Designing a nanobody against a Bacillota HD domain-containing protein

A loop serine stood out on the target, an HD domain-containing protein from Bacillota, because three residues of the starting nanobody converged on it. All structures and binding changes described here were predicted by a computational model, and none was observed experimentally.

Target sequence: MSNILEKAKEIARKAHLGQKDKAGEDYIYHPLWVSAHVDGEKTKTAALLHDVLEDTSVTSKDLLNQGIPREIVNSVIVLTRKSGEDYFDYIKRVKKDPVARQVKIADLKHNIDLSRLPKVTEEDIKRNKKYRKALEYLEN

Starting nanobody: QVQLQESGGGLVQAGGSLRLSCAASGSSISNLNAGWYRQAPGKQREFVAISRKRSINYAGSVKGRFTISRDNAKNTVYLQMNSLEPEDTAVYYCNVLQNLVSYWGQGTQVTVSA

Backbone model:
């Protein structure tokens, strides 16, 4: 595989196999959407992989062994919230990495679209407000 | 490297329960994605349940009736299936993702009679 984007898609599909989003759709559509809404091969690659360390058995070593460049793997690590980390401390950390910043902006734009949900709960509205704050911070 | 052996299938009447086991050997699966899929005759293999690093997900059709769990000391993943329906009839497969390779067991038949 000579195309890093196609490799990242393959990794993400395997890692998220069977996962569903809050709307009941295959989770893989989220990283695909985020990747489509950022610019540059490095950033698009990080977007495809941005959730694989958070919630799957894929490790940073797995990514390196598959040929994902270290600088991209480092941005994916930045995008991965640490256990117990305050959300806005995490967002501040993300802002310092230009690749992670662009990915998180697109990620938030996708997640704040409540029209995707069959039923909007009070928790969804509260989370949306938090996400809009984070988005404003990252864009400035 | 990892080898998977399913057990616990069988014939059960609607409303009954079964517990499937997936015993792993060759490698520890305690930190790996491990899950259950099923395939009914003439249909494609479909997702049932998966246990990940920080999450558990279920197919909508089994949510509330099936429970996935692990026993790390026995290197085993379980699927507790309650309130079984005839539509749950299928071959059930264990799956583990290790080093970006999917490993599958040979499957265990579950048959739910009306």
């Amino acid at each position: 595989m000579s195309n890093i984007l196609e490799k990242a898609k393959e990794i993400a599909r395997k890692a998220h196999l069977g996962q569903k989003d809050k709307a009941g759709e295959d989770y893989i559509y989220h990283p695909l959407w985020v990747s489509a809404h950022v610019d540059g091969e490095k950033t698009k690659t990080a977007a495809l992989l941005h959730d694989v360390l958070e919630d799957t058995s894929v490790t940073s070593k797995d990514l390196l062994n598959q040929g994902i460049p270290r600088e991209i793997v480092n941005s994916v690590i930045v995008l991965t919230r640490k256990s117990g980390e305050d959300y806005f401390d995490y967002i501040k950390r993300v802002k310092k990495d230009p690749v992670a910043r662009q990915v998180k902006i697109a990620d938030l734009k996708h997640n704040i679209d409540l029209s995707r949900l069959p039923k909007v709960t009070e928790e969804d509205i509260k989370r949306n407000k938090k996400y809009r704050k984070a988005l404003e911070y990252l864009e400035n | 490297q990892v080898q998977l052996q399913e057990s616990g299938g069988g014939l059960v009447q609607a409303g009954g329960s079964l517990r499937l086991s997936c015993a792993a050997s060759g490698s520890s699966i305690s930190n790996l994605n491990a899950g259950w899929y099923r395939q009914a005759p003439g249909k494609q293999r479909e997702f049932v349940a998966i246990s990940r690093k920080r999450s558990i997900n279920y197919a909508g059709s089994v949510k509330g009736r099936f429970t996935i769990s692990r026993d790390n000391a026995k290197n085993t993943v379980y699927l507790q299936m309650n309130s079984l329906e005839p539509e749950d009839t299928a071959v059930y497969y264990c799956n583990v993702l290790q080093n970006l390779v999917s490993y599958w067991g040979q499957g265990t038949q579950v048959t739910v009679s009306a």

Residues are numbered sequentially along each chain, not by an antibody scheme. That serine, target S57, met binder L32 and N33 from CDR1 and L97 from CDR3. Nearby, CDR2 reached target L17, Q19, L53, E54 and T56, while binder L100 lay against target I11, V58, D62 and Q66. Each mutant carried one substitution and was compared with the parent, meaning the best design up to that point.

1. Changing L to S at position 97, in CDR3, weakened the modelled interaction. The leucine had rested against target K14 while its backbone hydrogen-bonded to target S57. The mutant could not be placed reliably on the target, so loss of nonpolar packing was only a plausible explanation. Leucine stayed.

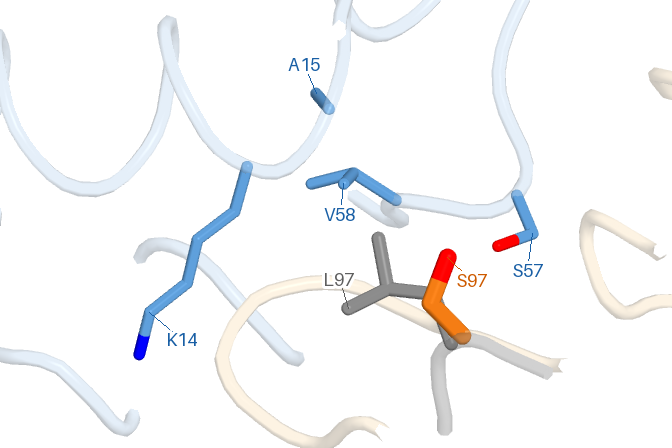
L to S at position 97 is overlaid on the parent's pose near target K14 and S57, with the old side chain gray, the new one orange and target residues blue. Only one of the repeated predictions is pictured each time, with dashes for its possible hydrogen bonds; the text goes by what most predictions agree on, which may be fewer bonds.

2. With N to I at position 33, in CDR1, the modelled interaction got weaker. The asparagine had hydrogen-bonded to the backbone of target A15 and S57, which an isoleucine side chain cannot do. That probably mattered, although the mutant gave no dependable binding geometry to inspect. The parent was kept.

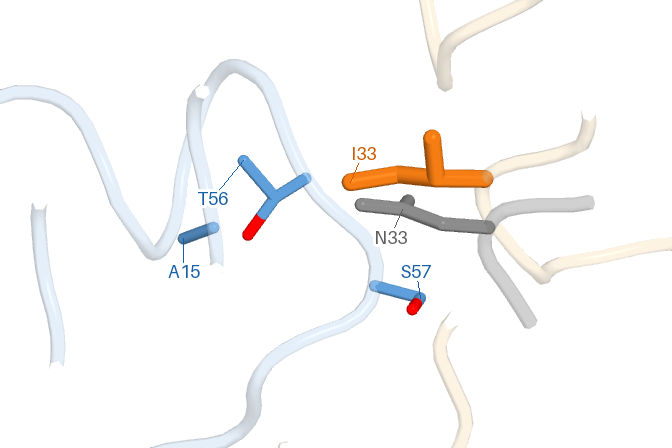
N to I at position 33 is shown with target A15, T56 and S57.

3. The substitution of N to S at position 99, in CDR3, strengthened the modelled interaction. Both residues only grazed target D62, so the contacts did not explain why the smaller side chain did better. This mutant became the parent.

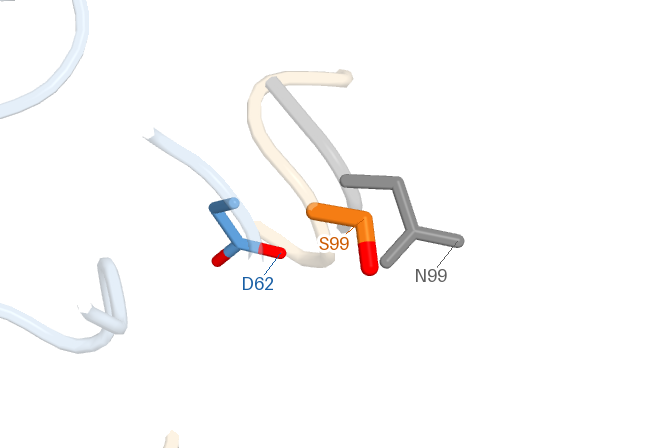
N to S at position 99 is shown beside target D62.

4. After N to S at position 57, in CDR2, the modelled interaction grew stronger. The asparagine had brushed target Q19 and K20, and the serine brushed G18 as well. Elsewhere, binder I50 gained packing against target G18, while target D55 gained a hydrogen bond from the binder's K53 backbone and packing from R54. The shorter side chain may have let CDR2 settle closer, and it was carried forward.

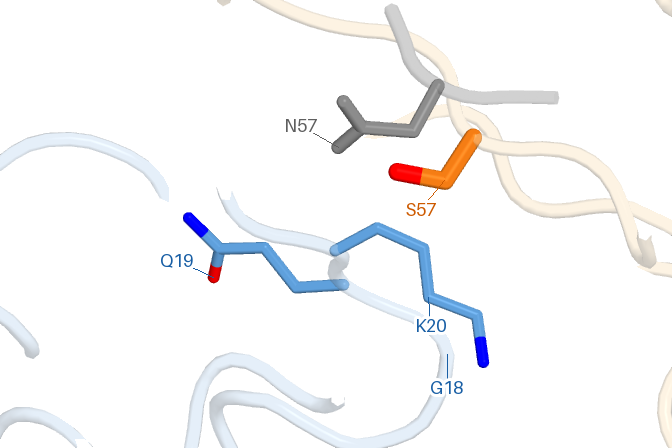
N to S at binder position 57 appears with target G18, Q19 and K20.

5. R to E at position 52, in CDR2, made the modelled interaction weaker. The arginine had lain against target Q19 and D55 and formed a salt bridge with the latter. Glutamate kept only the Q19 contact, and the neighbouring backbone hydrogen bonds to D55 were rearranged or lost. Its negative charge probably sat poorly near that aspartate, and the mutant was dropped.

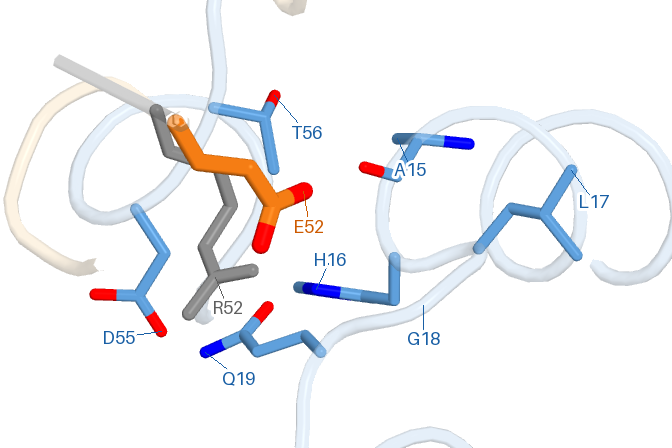
R to E at position 52 is shown among target residues including Q19, D55 and T56.

6. R to G at position 52 gave a weaker modelled interaction. Glycine made no lasting target contact, and the backbones of binder K53 and R54 lost their hydrogen bonds to target D55. A new salt bridge from R54 to D55 apparently could not make up for removing the side chain. The parent stood.

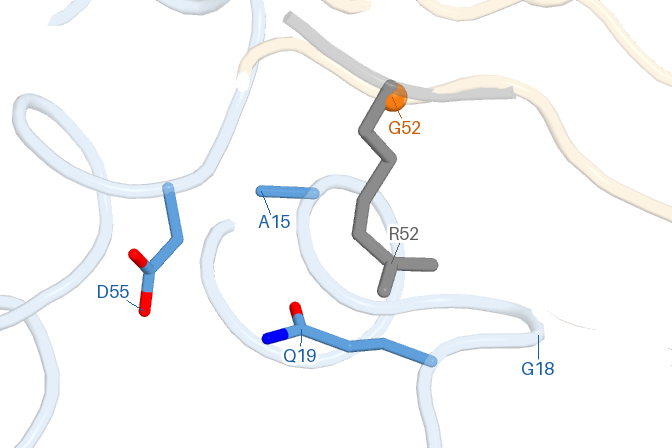
R to G at position 52 appears with target A15, G18, Q19 and D55.

7. With S to G at position 99, the modelled interaction became much weaker. Either residue merely skimmed target D62, but binder N33 lost a hydrogen bond to target S57, and binder K53 lost its hold on target D55 while gaining contact with T56. Glycine makes a backbone more flexible, so a looser CDR3 may have unsettled the wider interface. Serine was retained.

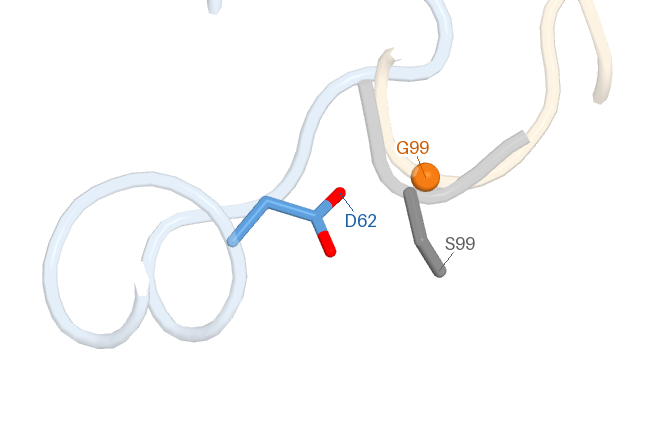
S to G at position 99 is shown next to target D62.

8. Changing S to F at position 102, in CDR3, made the modelled interaction much stronger. The serine had made no persistent contact, whereas the phenylalanine lay against target K14 and L17. An aromatic ring can cover both a leucine and the hydrocarbon stem of a lysine, which likely explained the gain. Binder L100 also picked up target D62, although binder L32 left target S57 and binder R54 lost its salt bridge to target E54. This mutant became the parent.

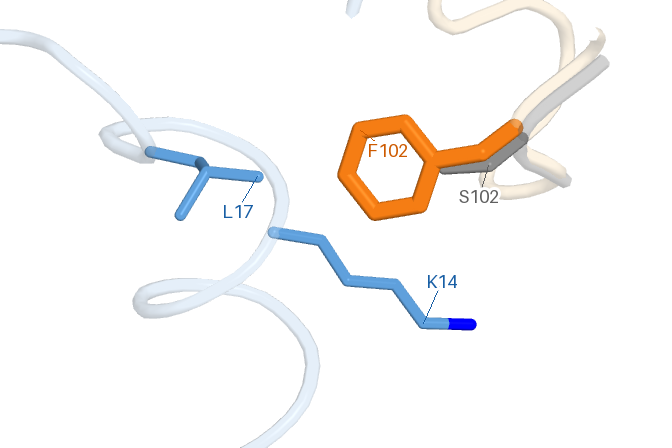
S to F at position 102 appears with target K14 and L17.

9. R to F at position 54, in CDR2, left the modelled interaction about the same. Phenylalanine gave up the arginine's hydrogen bond to the backbone of target E54, but kept the bond from its own backbone to target D55 and added packing there. These changes may have offset each other. Arginine stayed.

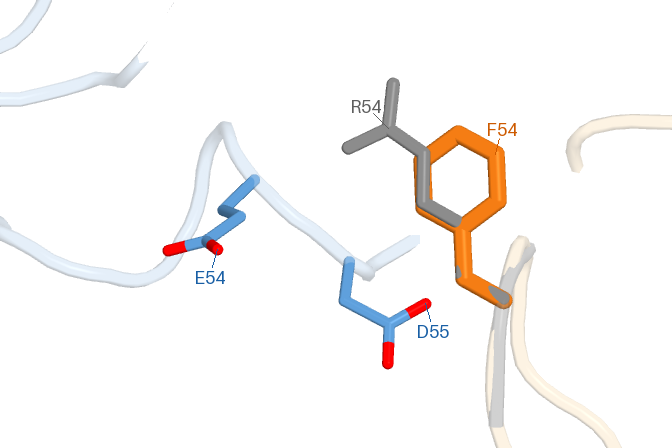
R to F at binder position 54 is shown with target E54 and D55.

10. After S to T at position 55, in CDR2, the modelled interaction was essentially unchanged. Both residues hydrogen-bonded to target D55, suggesting that their shared hydroxyl did the same job. Threonine's added packing on D55 came with mixed gains and losses elsewhere, and the parent was kept.

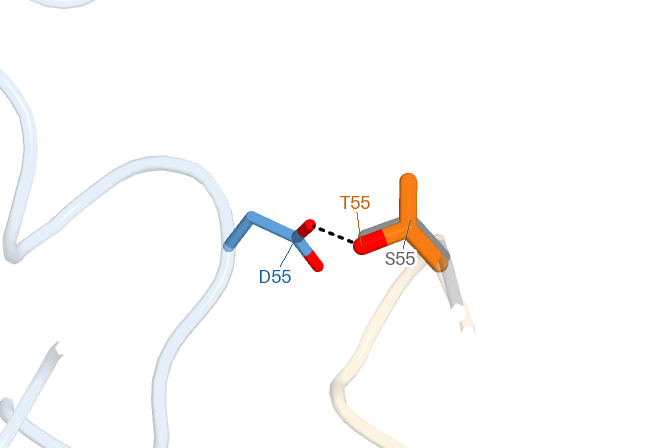
S to T at binder position 55 appears beside target D55.

11. R to L at position 52 strengthened the modelled interaction. Leucine kept the contact with target Q19 but gave up both the packing and the salt bridge with D55. Binder K53 now bonded backbone to backbone with D55 and leaned on target T56. Glutamate had produced the same K53 contacts, so they alone could not account for the gain. Taken with the glutamate and glycine results, this suggested that nonpolar bulk beside Q19 mattered more than positive charge. Leucine was carried forward.

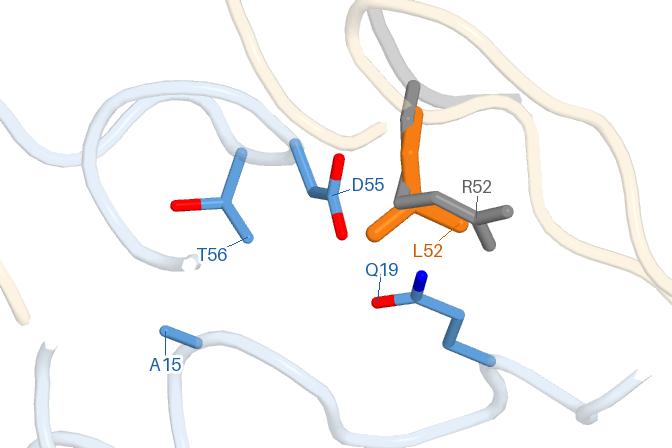
R to L at position 52 is shown with target A15, Q19, D55 and T56.

12. With L to M at position 52, the modelled interaction held level. Methionine touched target T56 as well as Q19, while binder K53 lost its own T56 contact. The two sizeable nonpolar side chains seemed interchangeable here, and leucine remained.

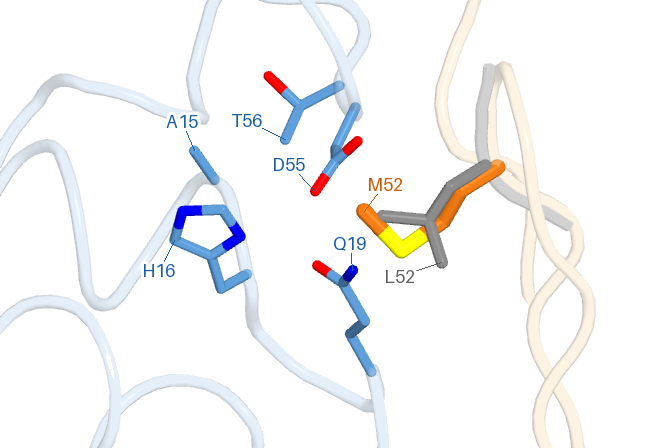
L to M at position 52 appears among target residues including Q19, D55 and T56.

13. The substitution of S to K at position 57 left the modelled interaction far weaker. In this parent, the binder's serine nestled against target Q19 and K20 and hydrogen-bonded to the K20 backbone. Lysine made only glancing contact with G18 and Q19, and binder F47 lost its packing against K20. A long, positive side chain probably fitted badly in a close space beside a target lysine. The mutant was discarded.

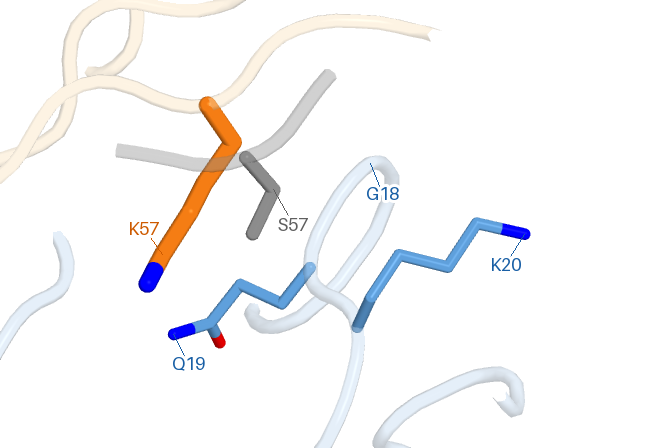
S to K at binder position 57 is shown with target G18, Q19 and K20.

14. L to N at position 97 weakened the modelled interaction. Asparagine kept the backbone hydrogen bond to target S57 and added a bond to the backbone of target K14, while binder S99 gained one to target D62. However, the backbone of binder L100 lost its bond to K14. Both polar replacements at position 97 had now fared worse than leucine, perhaps because burying a polar group can cost more than a new hydrogen bond repays. Leucine was retained.

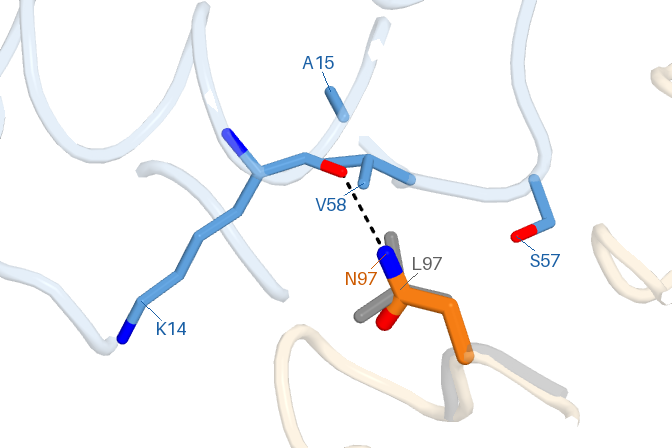
L to N at position 97 appears with target K14, A15, S57 and V58.

15. Changing I to V at position 50, in CDR2, made little difference to the modelled interaction. Both side chains rested on target G18, so isoleucine's extra carbon appeared dispensable. The parent stood.

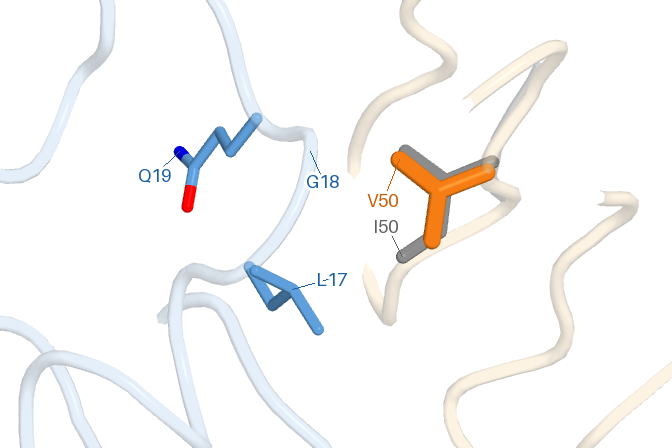
I to V at position 50 is shown with target L17, G18 and Q19.

16. After I to L at position 50, the modelled interaction was about as strong as before. Leucine reached target Q19 as well as G18, and binder K53 gained a hydrogen bond to the backbone of target T56. Covering the glycine with an aliphatic side chain seemed to be enough, and isoleucine stayed.

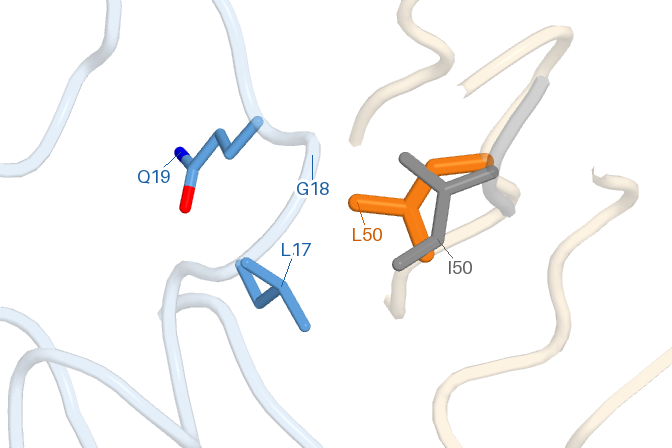
I to L at position 50 appears with target L17, G18 and Q19.

The best design combined four substitutions: R to L at position 52, N to S at position 57, N to S at position 99 and S to F at position 102. Its modelled interaction was much stronger than that of the starting nanobody, and its interface was predicted with confidence.

Final nanobody: QVQLQESGGGLVQAGGSLRLSCAASGSSISNLNAGWYRQAPGKQREFVAISLKRSISYAGSVKGRFTISRDNAKNTVYLQMNSLEPEDTAVYYCNVLQSLVFYWGQGTQVTVSA

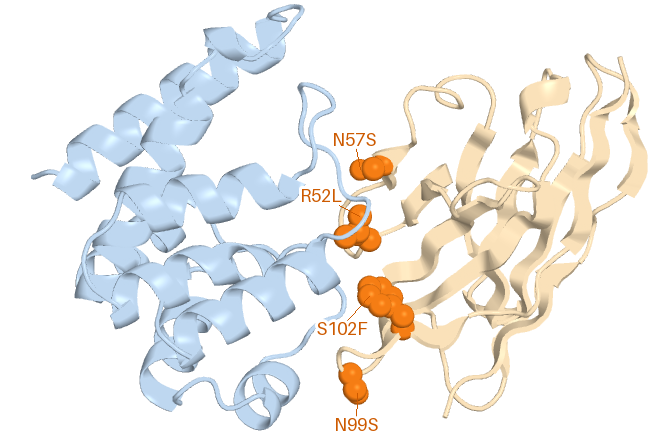
The whole final complex is shown with the target pale blue, the binder pale orange and the side chains that differ from the start as orange spheres.

Against this target, the predictions favored nonpolar packing around a network of hydrogen bonds to the target's backbone. In CDR3, that meant an aromatic ring at position 102 against target K14 and L17, and leucine at 97. Binder L100, which was never varied, covered target I11, K14, V58 and Q66. In CDR2, they favored leucine or methionine at 52 beside target Q19, and accepted isoleucine, valine or leucine at 50 over target G18.

Among polar residues, the predictions favored asparagine at binder position 33, bonding to target A15 and S57, and serine at binder positions 57 and 99. Binder K53 and R54 held the target loop from L53 to T56, although position 54 tolerated phenylalanine, as position 55 did threonine. The binder residues predicted to be worth avoiding were isoleucine at 33, glutamate or glycine at 52, serine or asparagine at 97 and, above all, lysine at 57 and glycine at 99.